# Sequence changes in a nanobody against a wild rice LRR protein

The target is the disease resistance R13L4/SHOC-2-like LRR domain-containing protein from Oryza meyeriana var. granulata.

Target sequence: MPSTSPPRENLQSLKLKGELGELPQWIGKLQNLVKLRLEYTKLENPDAAIKVLGALPSLAILHLLEDSFKSGEAGIRLNFRPEDKMFPSLRMLLVSYISELESVKFETGAMPKLELLQFDVSSACRAGFFSGLELLPSLKEFMLDSYSYKDDFMKDLQNQLDKNPNRPILKRY

Starting nanobody, numbered sequentially: DVQLQESGGGLVQAGGSLRLSCAASGSLSRERGVGWWRQAPGKEREFVARINSQGEITLADSVKGRFTISIDSAENTLALQMNRLKPEDTAVYYCFAQDILRYWGQGTQVTVSS

All structures and effects of sequence changes described here come from computational prediction rather than measurement.

## Design 1

Applied to the starting nanobody, the initial template, R32Q, Q54R and I100T are predicted to be strongly deleterious. In CDR1, Q32 keeps the hydrogen bond to target S96 but loses packing against target E39. In CDR3, the smaller, more polar T100 loses target L94. Either loss may contribute.

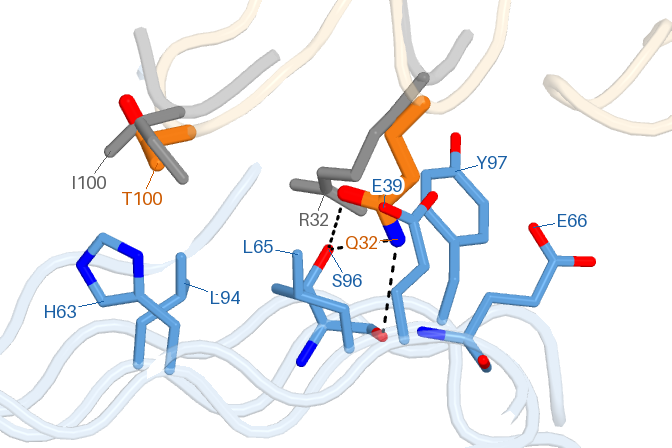
R32Q and I100T near target E39, S96 and L94, with old side chains gray, new ones orange and target residues blue. Here and below, any dashes link polar atoms that lie close in one sampled model; the text goes by what most predictions agree on, which may be fewer bonds.

## Design 2

With the CDR2 changes Q54R and I57S, predicted affinity is higher, and both enter the template. R54 lies against target Y40 as glutamine did, while position 57 has no persistent contact before or after. Arginine can interact favorably with aromatic rings, but the contacts leave the gain unexplained.

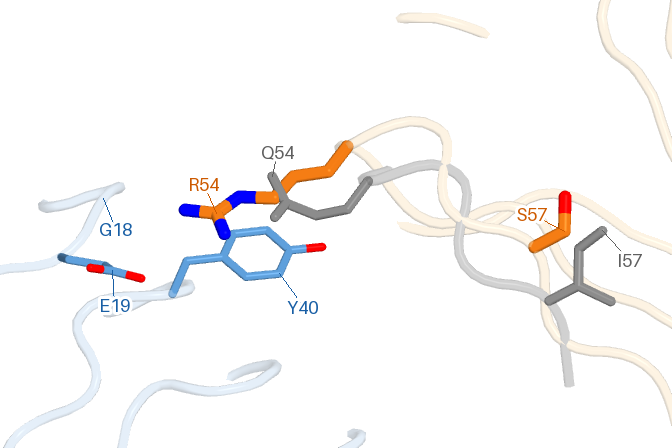
Q54R and I57S, with target G18, E19 and Y40.

## Design 3

E31F, G33T and S53D are predicted to be beneficial and are carried forward. In CDR2, D53 turns a hydrogen bond with target K17 into a salt bridge and still bonds to target Y40, although it sits near the acidic target E39. In CDR1, T33 adds packing against target Y97, while position 31 remains without a stable contact. Binder R32 also gains a salt bridge to target D120, so several contacts may share the credit.

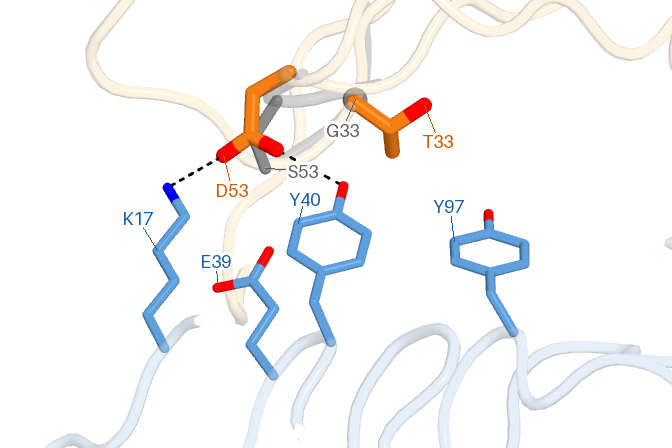
S53D and G33T, with target K17, E39, Y40 and Y97.

## Design 4

R50Y and D53V lower predicted affinity sharply. No reliable binding pose emerges. These CDR2 changes remove the charges that pair with target E66 and K17, suggesting that at least one of those salt bridges helps position the loop.

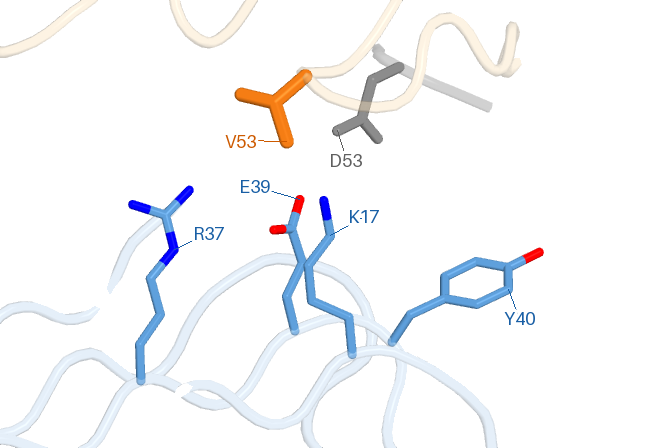
D53V, with target K17, E39 and Y40.

## Design 5

The pair T33L and R54H is predicted to be strongly deleterious. L33 and H54 still touch target Y97 and Y40, respectively, but binder R50 loses its salt bridge to target E66. The bulkier leucine might disturb R50, which rests on the same tyrosine in the template.

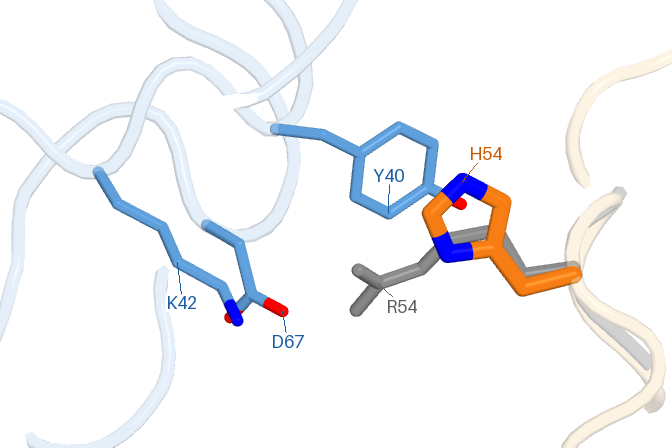
R54H, with target Y40, K42 and D67.

## Design 6

With N52Y, R54K and D99S, predicted affinity is much lower. The nanobody cannot be placed with confidence. In the template, N52 hydrogen-bonds to target E66 and D99 in CDR3 pairs with target R37. Tyrosine may be too large for the first role, and serine lacks the charge for the second.

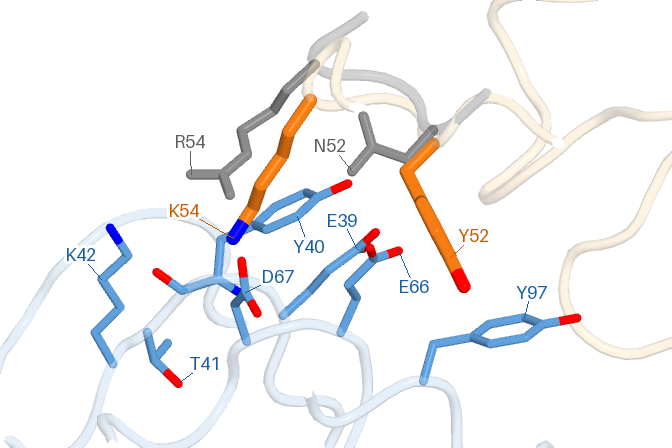
N52Y and R54K laid onto the template's pose, with target Y40, K42 and E66.

## Design 7

The reversions T33G and R54Q are predicted to be deleterious. G33 gives up packing against target Y97, while Q54 still touches target Y40. Removing a positive charge near target K42 and gaining packing through binder Q98 and R102 apparently do not compensate.

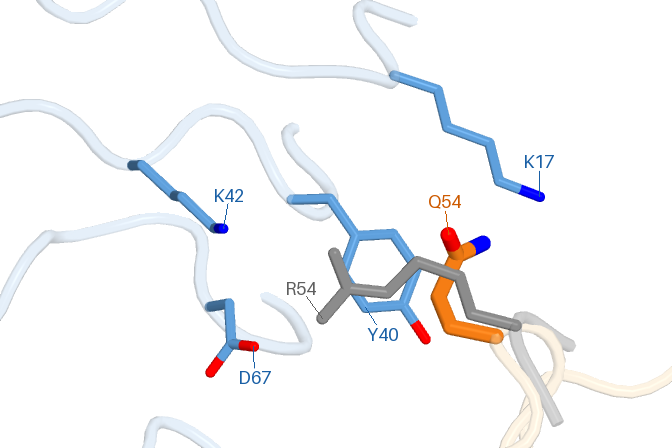
R54Q, with target Y40 and K42.

## Design 8

D53E and D99Y give much lower predicted affinity. E53 retains the salt bridge to target K17 but loses the hydrogen bond to target Y40. Y99 meets target R37 through packing and a hydrogen bond, plausibly a poor substitute for a charge pair.

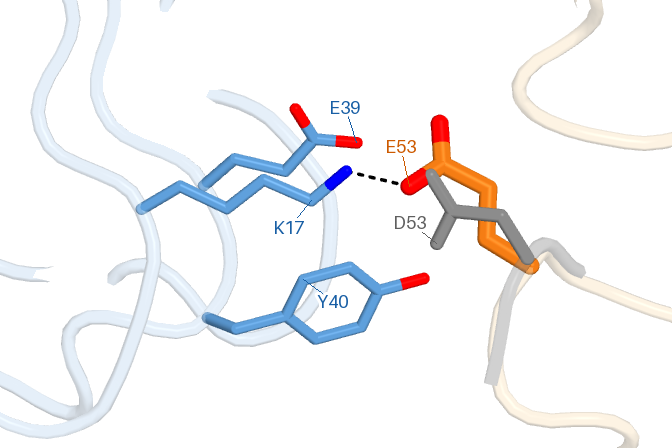
D53E, with target K17, E39 and Y40.

## Design 9

Together, T33R, I100Y and R102W are predicted to be highly deleterious. The binding pose becomes uncertain. All three add bulk at the interface, and tryptophan cannot reproduce the salt bridge from CDR3 residue R102 to target D120, so crowding and lost charge are both possible causes.

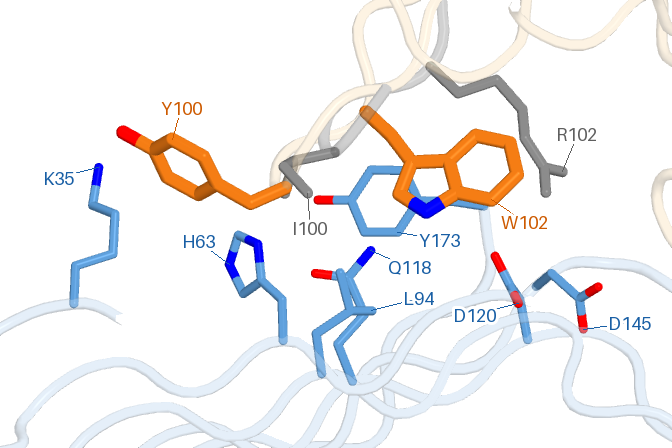
I100Y and R102W, with target H63, L94, D120 and Y173.

## Design 10

D53E with I100V is predicted to be neutral, leaving the template unchanged. E53 still pairs with target K17. V100 loses target H63 but keeps packing against target L94 and the backbone hydrogen bond to target Q118. This tolerance of E53 points to D99Y as the likelier problem in design 8.

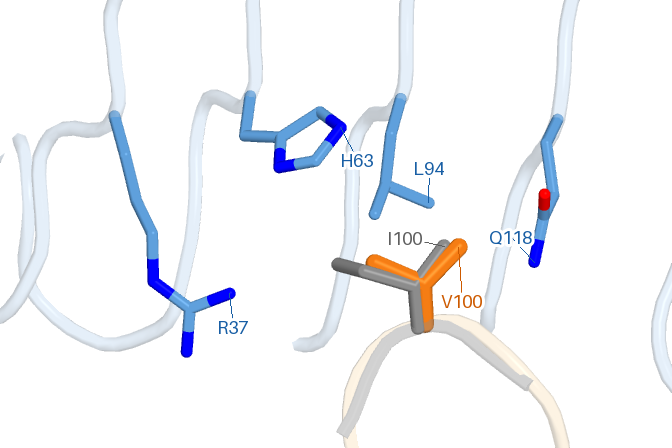
I100V, with target H63, L94 and Q118.

## Design 11

Predicted affinity is lower with D53S, E56T and I100S. S53 offers target K17 only a hydrogen bond, and S100 keeps its backbone bond but loses packing against target H63 and L94. These losses seem to outweigh any relief from removing the CDR2 charge of E56 near target E66 and D67.

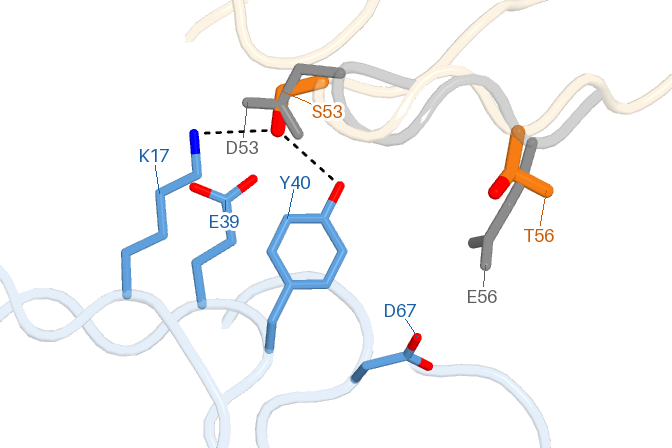
D53S and E56T, with target K17, Y40 and D67.

## Design 12

R50P, D53E and R54Y are predicted to be strongly deleterious. No dependable pose is found. Since E53 is tolerated in design 10, suspicion falls on the other changes, especially proline, which cannot pair with target E66 and may distort the start of CDR2.

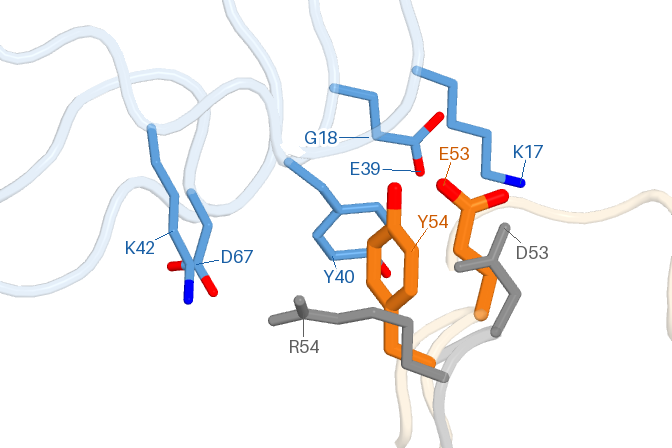
D53E and R54Y laid onto the template's pose, with target K17, Y40 and K42.

## Design 13

With D53G, F96I and R102S, predicted affinity is far lower. The nanobody's placement is unresolved. In the template, F96 only grazes target Y97, whereas D53 and R102 form salt bridges to target K17 and D120, making their removal the likelier cause.

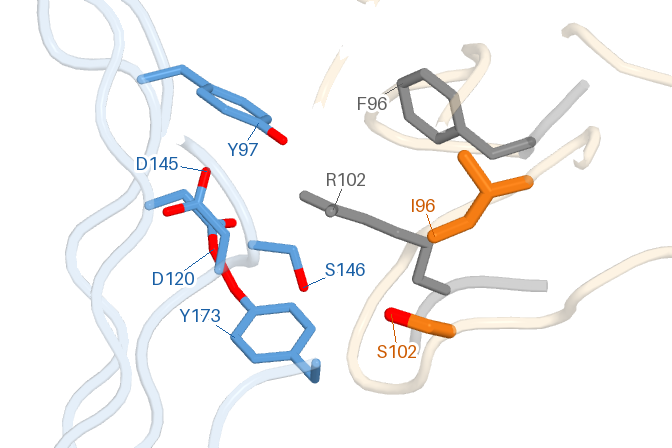
R102S and F96I, with target Y97, D120 and Y173.

## Design 14

D53N and Q98M are predicted to be highly deleterious. N53 hydrogen-bonds to target E39 and Y40 but forfeits the salt bridge to target K17. In CDR3, M98 trades hydrogen bonds to target Y97 and D120 for packing on that tyrosine. Binder R32 also loses its bridge to target D120, leaving that carboxylate with fewer polar partners.

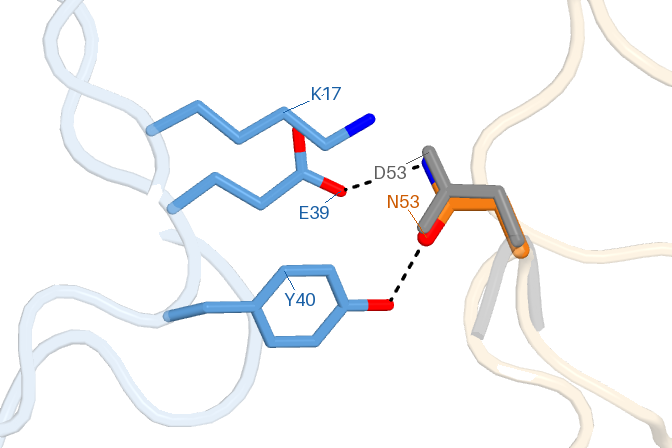
D53N, with target K17, E39 and Y40.

## Design 15

Combining D53E with I100P makes predicted affinity much lower. P100 still contacts target H63 and L94, but the backbone hydrogen bond to target Q118 disappears. The neutral design 10 differs only in having valine here, which implicates proline, probably through its missing amide hydrogen or its constrained backbone.

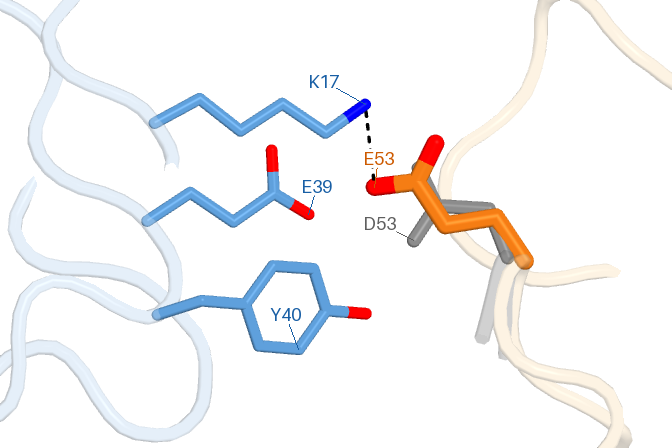
D53E, with target K17, E39 and Y40.

## Design 16

The CDR3 changes F96V, I100V and L101I are predicted to be beneficial and join the template. V96 drops a marginal contact with target Y97, V100 keeps target L94 and Q118, and position 101 still has no lasting contact. In the framework, W37 gains a hydrogen bond to the backbone of target S146, and E44 a salt bridge to target R172. The changes may jointly let the framework settle closer.

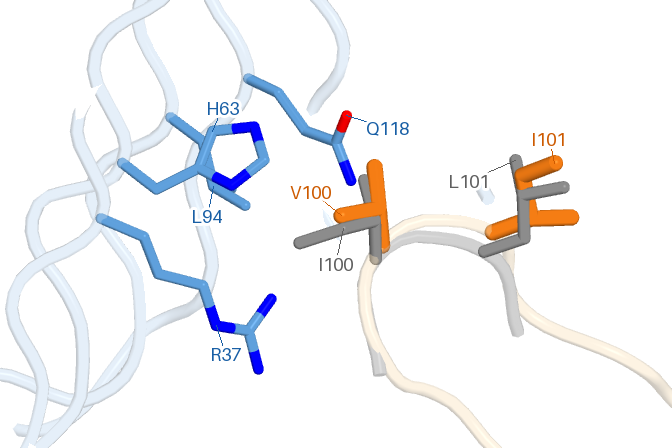
I100V and L101I, with target H63, L94 and Q118.

## Design 17

R50K and R102L yield far lower predicted affinity. K50 forms salt bridges with target E66 and D67, but L102 loses the charge pair with target D120 and the contacts with target Y173. The pose shifts, and the newly gained framework bonds vanish. The contacts point toward R102L, though it is not tested alone.

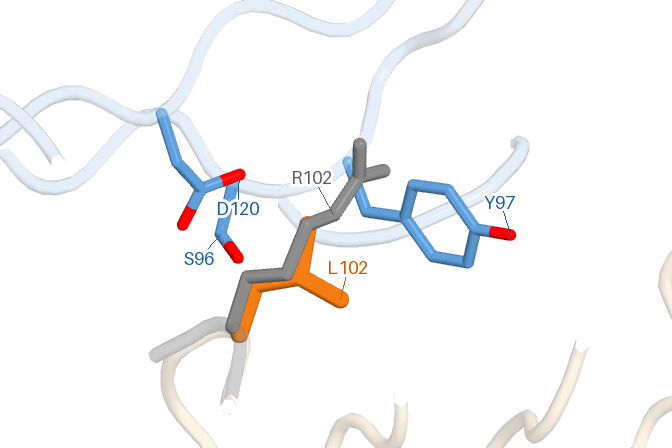
R102L near target S96, Y97 and D120, with the template laid onto the new pose.

## Design 18

R50N, D53Q and V100G are predicted to be strongly deleterious. No trustworthy pose results. The neutral amides cannot form salt bridges with target E66 and K17, and glycine has no side chain to rest against target L94.

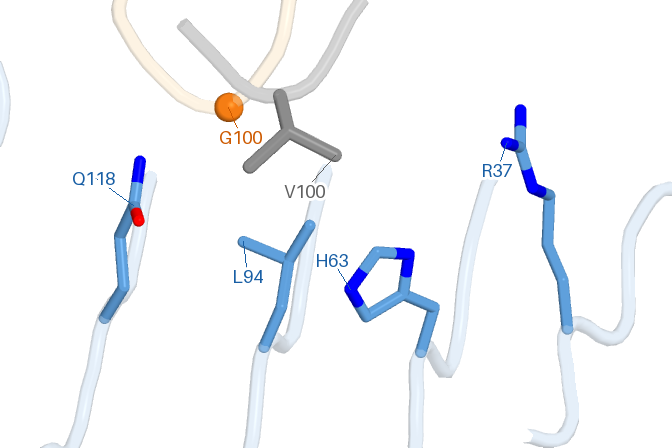
V100G, with target H63, L94 and Q118.

## Overall best design

Design 16 is the best, with much higher predicted affinity than the starting nanobody and a confidently modelled interface. It carries E31F, G33T, S53D, Q54R, I57S, F96V, I100V and L101I.

Final sequence: DVQLQESGGGLVQAGGSLRLSCAASGSLSRFRTVGWWRQAPGKEREFVARINDRGESTLADSVKGRFTISIDSAENTLALQMNRLKPEDTAVYYCVAQDVIRYWGQGTQVTVSS

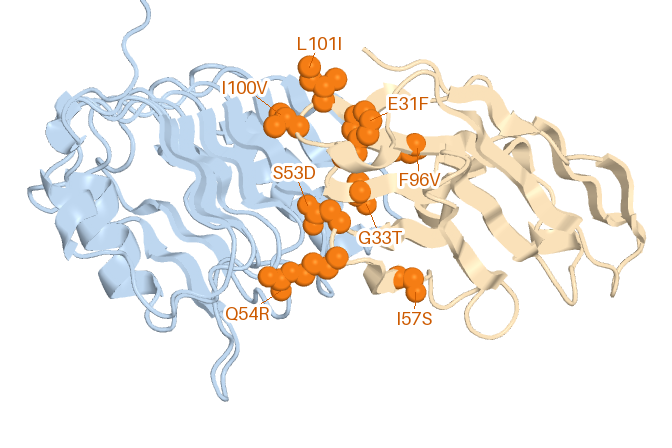
The final complex, with the target pale blue, the binder pale orange and side chains that differ from the start as orange spheres.

## What the target wants from a binder

The predictions favor complementary charges across the CDRs: binder R50 against target E66, an acid at binder position 53 against target K17, binder D99 against target R37, and binder R32 and R102 against target D120. Binder N52 and Q98 add hydrogen bonds to the same target acids.

Binder position 100 appears to suit valine or isoleucine, which cover target L94 while preserving the backbone bond to target Q118. Binder T33 and R54 are favored together against target Y97 and Y40. Framework W37, E44, E46 and F47 extend the interface to target S146, Y147, S148 and R172.

The predictions disfavor removing the paired charges, placing proline, glycine or small polar residues at binder position 100, and adding bulk at binder positions 33, 52 or 100. Because every design combines changes, most of these single-position preferences remain inferences.